# A minibinder against a SnoaL-like protein

The target is a SnoaL-like domain-containing protein from Streptosporangiaceae, possibly a single domain of it.

Target sequence: MSDYWSIKRRLAEAINNHDLHRVLEAFSPDAVVVSPSGVAEGREQIAWLYEQTFKSFPDYHLTTWFEAVGCQAPMMVEWTATGTHLGPLLLPDGRELQATGRPITIRGTCASFVEDGRIKTHREYYDQLELYTQLGMCLTEAGRAAA

Starting binder: SMADELRKKHPLLFSQIVNMFRSARKSGASPEAQQRVRMMGKSLLVKNGIPLADANELIDQLVDYVEENPDE

The two are predicted to dock like this:
């Protein structure tokens, strides 16, 4: 069983076991991941991306529940991720947010392009504002000043 | 350079990435954290329509810029 769903199933299991080695096996050696939290090129950078996630949320859990596959379309998945913020998390401004103890529930989608039984390109989409507001942050205007 | 063009055409994006890199430097970020910050910077560039190959070169130039201008 080496179809697209077998690859996706193995990746989801690896993520939920926090098994970095098996996560990387789902990707080709030169795969690219594009997500709101960063672009990772190759397995080394992909490892850093997932390692951050597991450190920030040691109980991180991914649930997938909608999938579409076509011969000329990427493997599409809708997902929900849950976790508790129990480790440092890198913020979009380059600082680290120390553990807040707050739970998160994030919804998103991804598109995966598979070649030779491995993911070559993986694109994730989720709402960063939803994530950071659950962690106790709020929007502020850049360059706020009285006229 | 591509960094010069970014600063002229997209000054807010330029400042956002430069400030992200400066914040990581000031916090004493580990080598792993510095790499993740570069990956985040690439995501911002790609989101704004910059092709990945150009984004890679631009990140390198912005890192150099920050190293040359640490307190700007």
């Amino acid at each position: 069983m080496s179809d697209y769903w077998s690859i996706k199933r193995r990746l989801a299991e690896a993520i939920n076991n926090h098994d970095l080695h098996r996560v990387l096996e789902a990707f080709s050696p030169d795969a690219v991941v594009v997500s709101p939290s960063g672009v990772a090129e190759g397995r080394e950078q992909i490892a850093w991306l997932y390692e951050q996630t597991f450190k920030s949320f040691p109980d991180y859990h991914l649930t997938t529940w909608f999938e579409a596959v076509g011969c000329q379309a990427p493997m599409m998945v809708e997902w929900t991720a849950t976790g508790t913020h129990l480790g440092p998390l890198l913020l979009p401004d380059g600082r680290e947010l120390q553990a807040t103890g707050r739970p998160i529930t994030i919804r998103g989608t991804c598109a995966s392009f598979v070649e030779d039984g491995r993911i070559k390109t993986h694109r994730e989409y989720y709402d960063q504002l939803e994530l950071y507001t659950q962690l106790g942050m709020c929007l502020t205007e850049a360059g706020r000043a009285a006229a | 350079s591509m960094a010069d063009e970014l600063r002229k055409k997209h000054p807010l994006l330029f400042s956002q990435i430069v400030n992200m890199f400066r914040s990581a430097r000031k916090s004493g970020a580990s080598p792993e954290a510095q790499q993740r910050v570069r990956m985040m910077g690439k995501s911002l560039l790609v989101k704004n329509g910059i092709p990945l190959a150009d984004a890679n070169e631009l990140i390198d130039q912005l890192v150099d810029y920050v190293e040359e201008n640490p307190d700007e």

All structures and binding effects here are computed rather than measured, so they may be mistaken.

## The middle of binder helix 3

Step 1. What does M39P do to the starting binder?

Prediction: Predicted binding is much weaker. Binder M39 rests against target V39, A40, Q45, W48 and L49, and forms a backbone hydrogen bond with target V39. The variant has no reliable placement, plausibly because proline disrupts the helix and cannot reach as far.

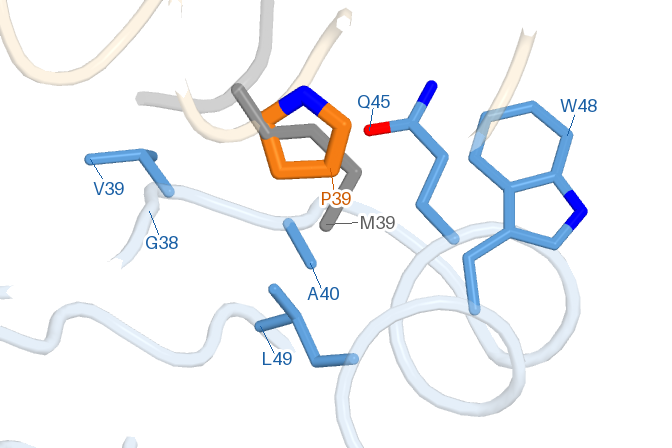
Binder change M39P near target V39, Q45, W48 and L49, with the old side chain gray, the new one orange and target residues blue. Throughout, dashed lines are the polar contacts of just the one model drawn; the discussion ignores those that don't recur across predictions.

Step 2. How does the binder fare with M39Q/M40Q?

Prediction: It is far inferior by the score, with no dependable bound structure. In the parent, M40 lies against target loop residue P92 and nearby L90 and L91. Two polar amides may suit these largely greasy surfaces poorly, though their effects cannot be separated.

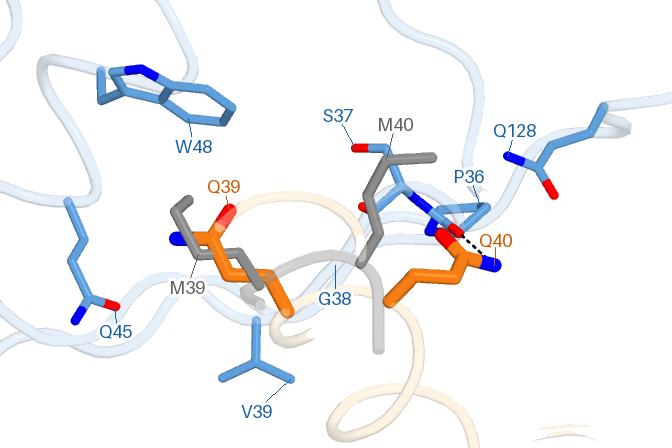
M39Q/M40Q near target S37, V39, Q45 and W48.

Step 3. What follows from A24I/M39K?

Prediction: Predicted binding is essentially unchanged, and the starting design remains the parent. The binder docks differently: K39 has no lasting target contact, while position 24, in helix 2, moves from grazing target G94 to meeting target A99. This is therefore no evidence that lysine fits the original site.

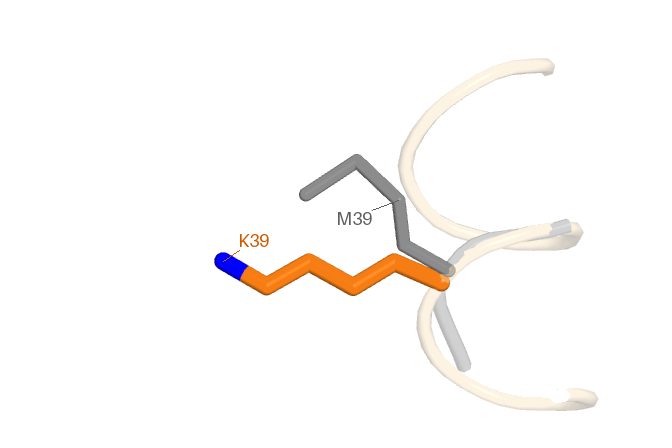
M39K with the old binder laid onto the new pose, where no target residue is close enough to draw.

## Helix 2 and the flanks of helix 3

Step 4. What is the effect of M20E in helix 2?

Prediction: Predicted binding is reduced. Binder M20 leans on target loop residue D93, and the glutamate variant cannot be placed with confidence. Repulsion between the acids is a likely cause.

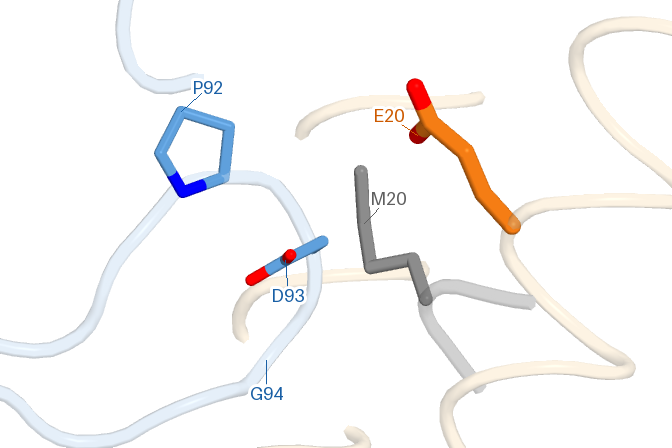
M20E beside target P92, D93 and G94.

Step 5. How does R36L in helix 3 compare with the parent?

Prediction: Predicted binding is stronger, and this becomes the parent. Binder R36 touches target Q52 and forms a salt bridge with target E96. Leucine gives up the bridge but nestles against target helix residues W48, L49 and Q52. A snug nonpolar fit seems worth more here than the charge pair.

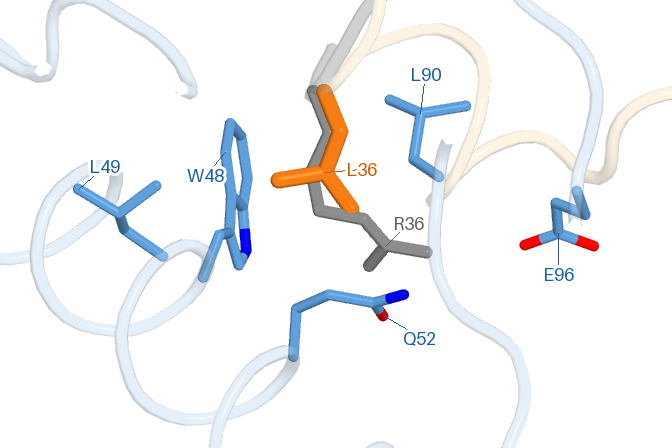
R36L among target W48, L49, Q52 and E96.

Step 6. What happens with S27Q in helix 2?

Prediction: Predicted binding stays about level, so S27 is kept. The serine makes no consistent contact, whereas glutamine reaches target R95 and hydrogen-bonds to the backbone of target E96. Such a bond may do little more than replace one with water.

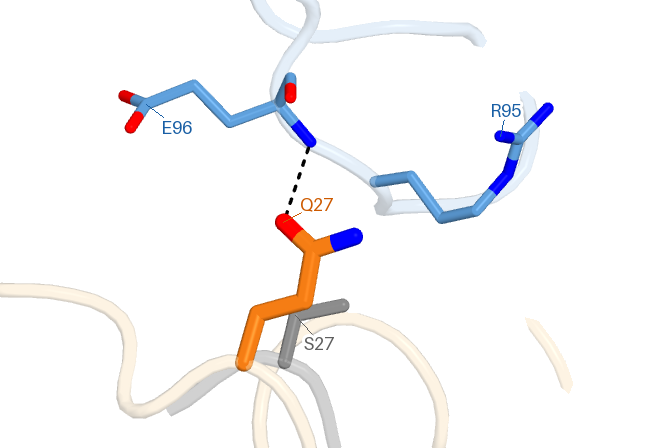
S27Q near target R95 and E96.

Step 7. Where does V46L in helix 3 leave the design?

Prediction: It is about equal by the score, and the parent stands. Binder V46 only brushes target V39, and leucine brushes target V34 as well. Both probably sit too far out to bury much surface.

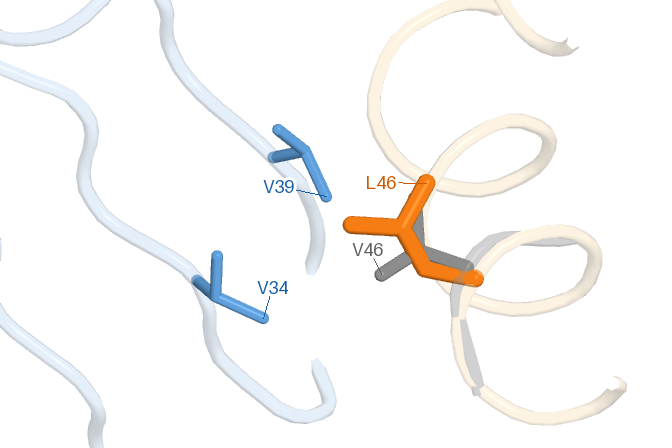
V46L near target V34 and V39.

Step 8. What comes of Q35L in helix 3?

Prediction: Predicted binding is weaker. Glutamine and leucine both lie against target W48, so the contacts do not explain the loss. Evidently a more hydrophobic neighbor for this tryptophan is not automatically preferred.

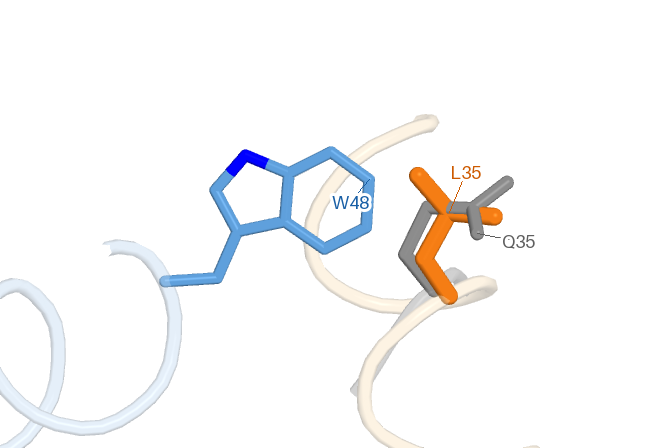
Q35L beside target W48.

## The face of helix 3

Step 9. What does L36R/M39Q do?

Prediction: Predicted binding drops sharply. Binder R36 recovers its bridge to target E96 but leaves target W48 and L49. Q39 hydrogen-bonds to and touches target V39, yet loses target A40, Q45, W48 and L49. Reversing step 5 presumably explains part of the drop, and the lost packing at binder position 39 may explain the rest.

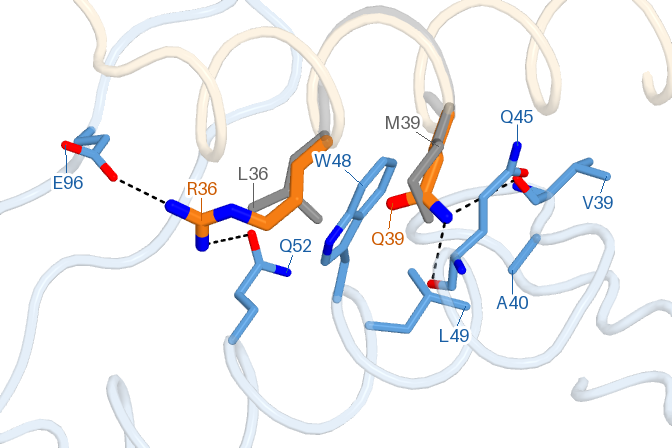
L36R/M39Q with target V39, W48, L49, Q52 and E96.

Step 10. How does S27T/Q35W perform?

Prediction: The pair is far inferior by the score and yields no trustworthy pose. Since binder S27 has no regular target partner, a bulky W35 crowding target W48 is the likelier cause, but neither change is tested alone.

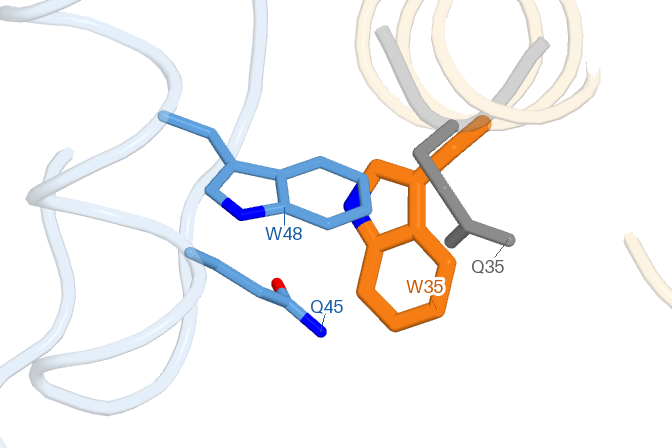
Q35W near target Q45 and W48.

Step 11. What is the result of M39L?

Prediction: Predicted binding is improved, and L39 is carried forward with L36. Leucine keeps the backbone hydrogen bond to target V39 and the same neighbors as methionine, while binder A33 now meets target E96. The contacts say little about the gain, though the less flexible leucine may lose less freedom on binding.

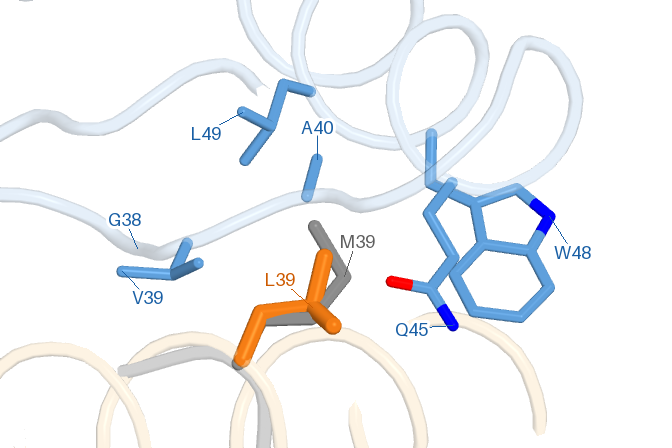
M39L amid target V39, A40, Q45, W48 and L49.

Step 12. How does the design respond to M40R?

Prediction: Predicted binding is largely unchanged, so M40 stays. Arginine retains target P92 and trades target L90 for S37, while binder S23 loses target G94. Its long hydrocarbon stem may substitute for methionine, leaving room for a charged tip.

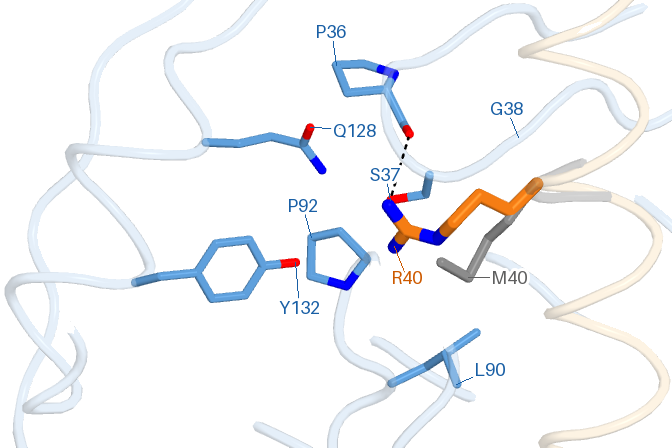
M40R near target S37, L90 and P92.

## Helices 3 and 4

Step 13. What happens with K42H/L52N?

Prediction: Predicted binding is much reduced, and no convincing complex emerges. In the parent, K42 in helix 3 forms a salt bridge with target E41 and hydrogen-bonds to target Q45 and the backbone of target V39. Binder L52, in helix 4, also rests on target E41. Histidine is shorter and mostly neutral, and asparagine is polar, so either could undo this cluster.

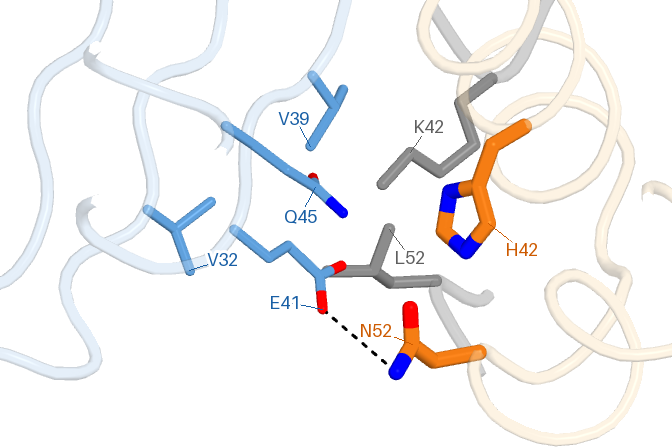
K42H/L52N near target V32, V39, E41 and Q45.

Step 14. What does V37I/L39F bring?

Prediction: Predicted binding is far weaker. Binder I37 keeps target L90 and adds G94. F39 holds the backbone bond and meets target G38, Q45 and W48, but loses its packing on target V39, A40 and L49. Binder M20 and S23 also lose their target contacts. The ring may nudge the binder out of place, though I37 could contribute.

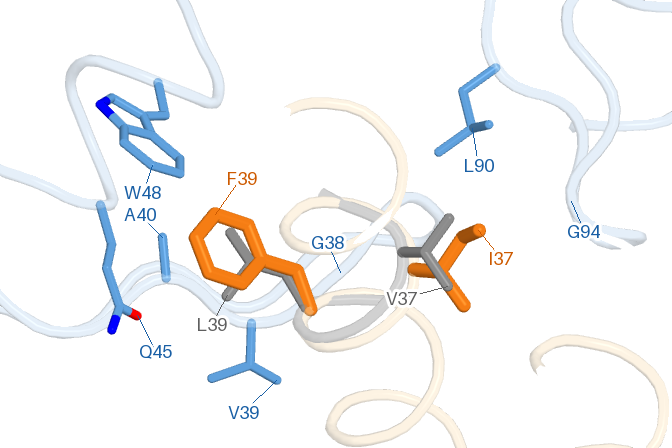
V37I/L39F with target G38, V39, Q45, W48, L90 and G94.

Step 15. What is the effect of L36F?

Prediction: The variant is far inferior by the score. Phenylalanine keeps target L49 and Q52 but exchanges W48 for L90, and binder A33 slips off target E96. Like arginine, it misses the tryptophan, suggesting that leucine's shape matters along with its greasiness.

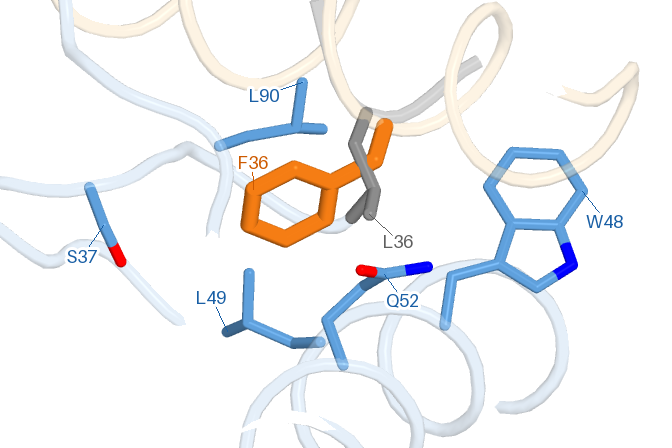
L36F among target W48, L49, Q52 and L90.

Step 16. How does N56D in helix 4 turn out?

Prediction: Predicted binding is reduced. Binder N56 hydrogen-bonds to target E41. Aspartate has nearly the same shape but lacks the amide donor and brings a negative charge close to that glutamate, which probably accounts for the loss.

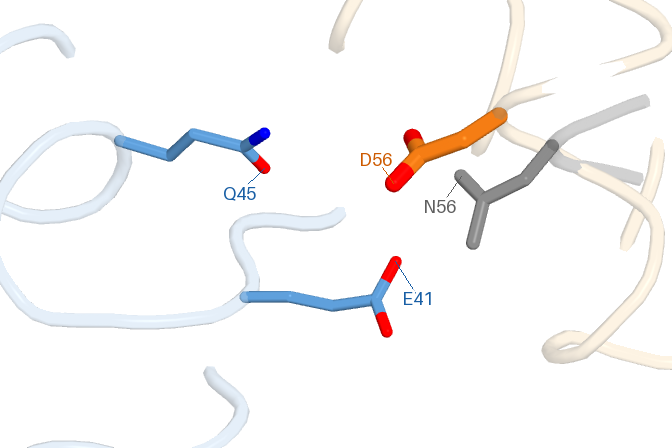
N56D near target E41 and Q45.

Step 17. What follows from V37Y/L39H?

Prediction: Predicted binding falls steeply, leaving the binder without a credible pose. In the parent, V37 sits against target L90, and L39 lies between the target's V39 strand and its helix. Rings with polar groups may fit these sites badly, but the loss cannot be assigned to either one.

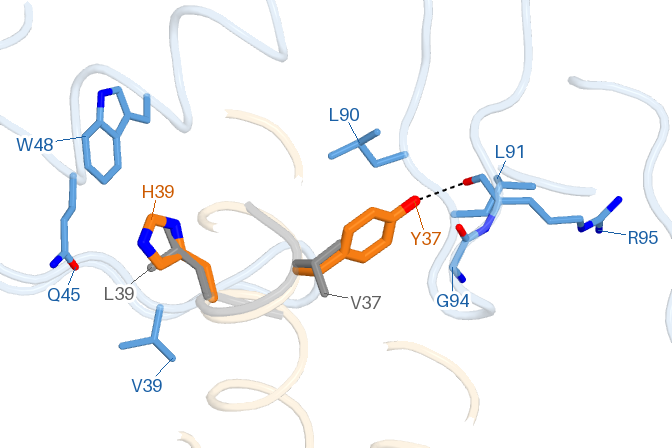
V37Y/L39H near target V39, Q45, W48, L90 and G94.

Step 18. How does A33V/E68A compare with the parent?

Prediction: It is superior by the score and becomes the parent. Binder position 33, in helix 3, touches target E96 before and after, and position 68, in helix 4, has no stable contact either way. Binder L52 gains target V32, while S23 loses target G94 and K42 loses its bond to target Q45. Valine may fill more space, or removing an acid may help against an acidic target, but neither change is isolated.

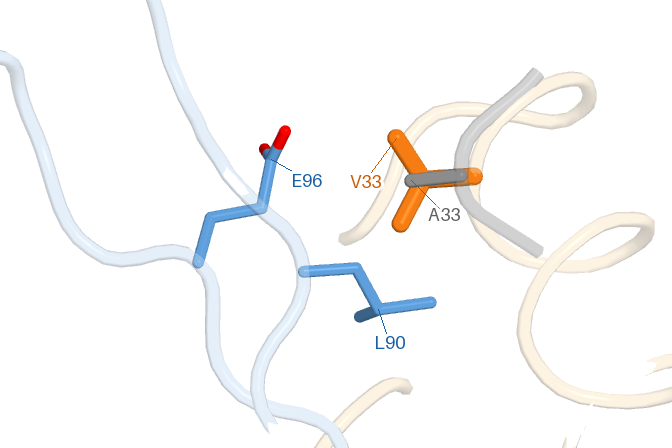
A33V near target L90 and E96.

Step 19. What does L39V do?

Prediction: Predicted binding is much weaker. Valine keeps the backbone bond and leucine's neighbors, even adding target G38 and W48, while binder M40 loses target S37 and binder L52 loses target V32. These contacts do not clearly explain so large a drop. Valine is shorter and less comfortable in a helix, so it may fill the site poorly.

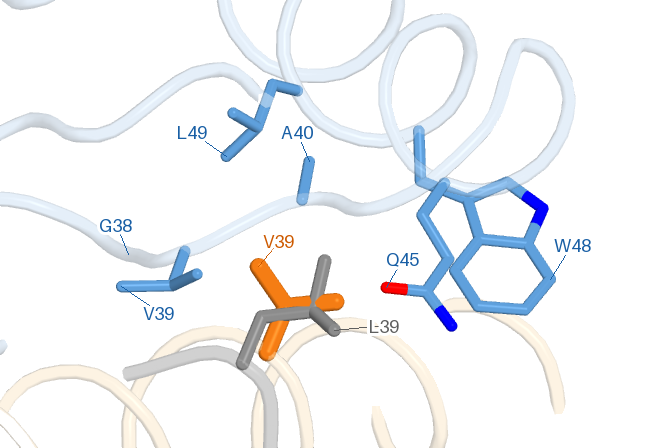
L39V amid target G38, V39, A40, Q45, W48 and L49.

## The whole interface

The best design comes from step 18 and carries A33V/R36L/M39L/E68A. Its predicted binding is far stronger than that of the starting binder, and its interface is modelled with confidence.

Final binder: SMADELRKKHPLLFSQIVNMFRSARKSGASPEVQQLVRLMGKSLLVKNGIPLADANELIDQLVDYVEANPDE

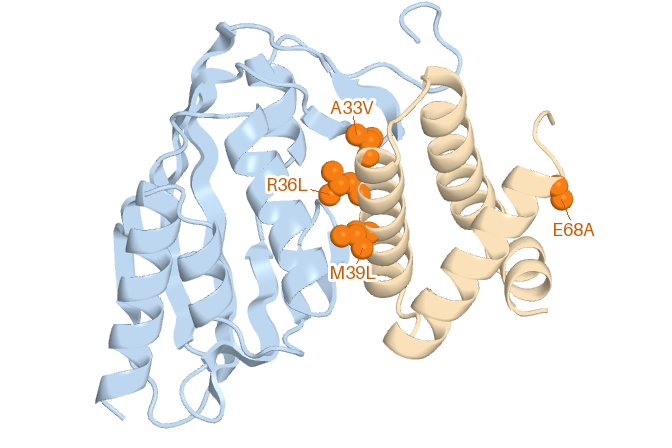
The final complex, with the target pale blue, the binder pale orange and side chains that differ from the start as orange spheres.

The predictions favor an interface carried by binder helix 3, with leucine at both 36 and 39. L36 covers target W48 and Q52. L39 lies against target V39, A40, Q45 and L49 and makes a backbone hydrogen bond to target V39. Methionine serves less well at 39, and proline and valine fare very poorly there, as does phenylalanine at 36. Paired changes that put glutamine or a ring at 39 also lose heavily.

Around this core, the models favor glutamine over leucine at binder 35, and they support keeping V37 against target L90 and the combination V33/A68. Binder 40 accepts either methionine or arginine beside target P92, while the larger side chains tried singly at 27 and 46 add no clear benefit.

Near target E41, the predictions favor retaining the binder's positive K42, nonpolar L52 and hydrogen-bonding N56. They argue against acids at binder 56 and 20, which face target E41 and D93, and against assuming that extra bulk or extra contacts make a better fit.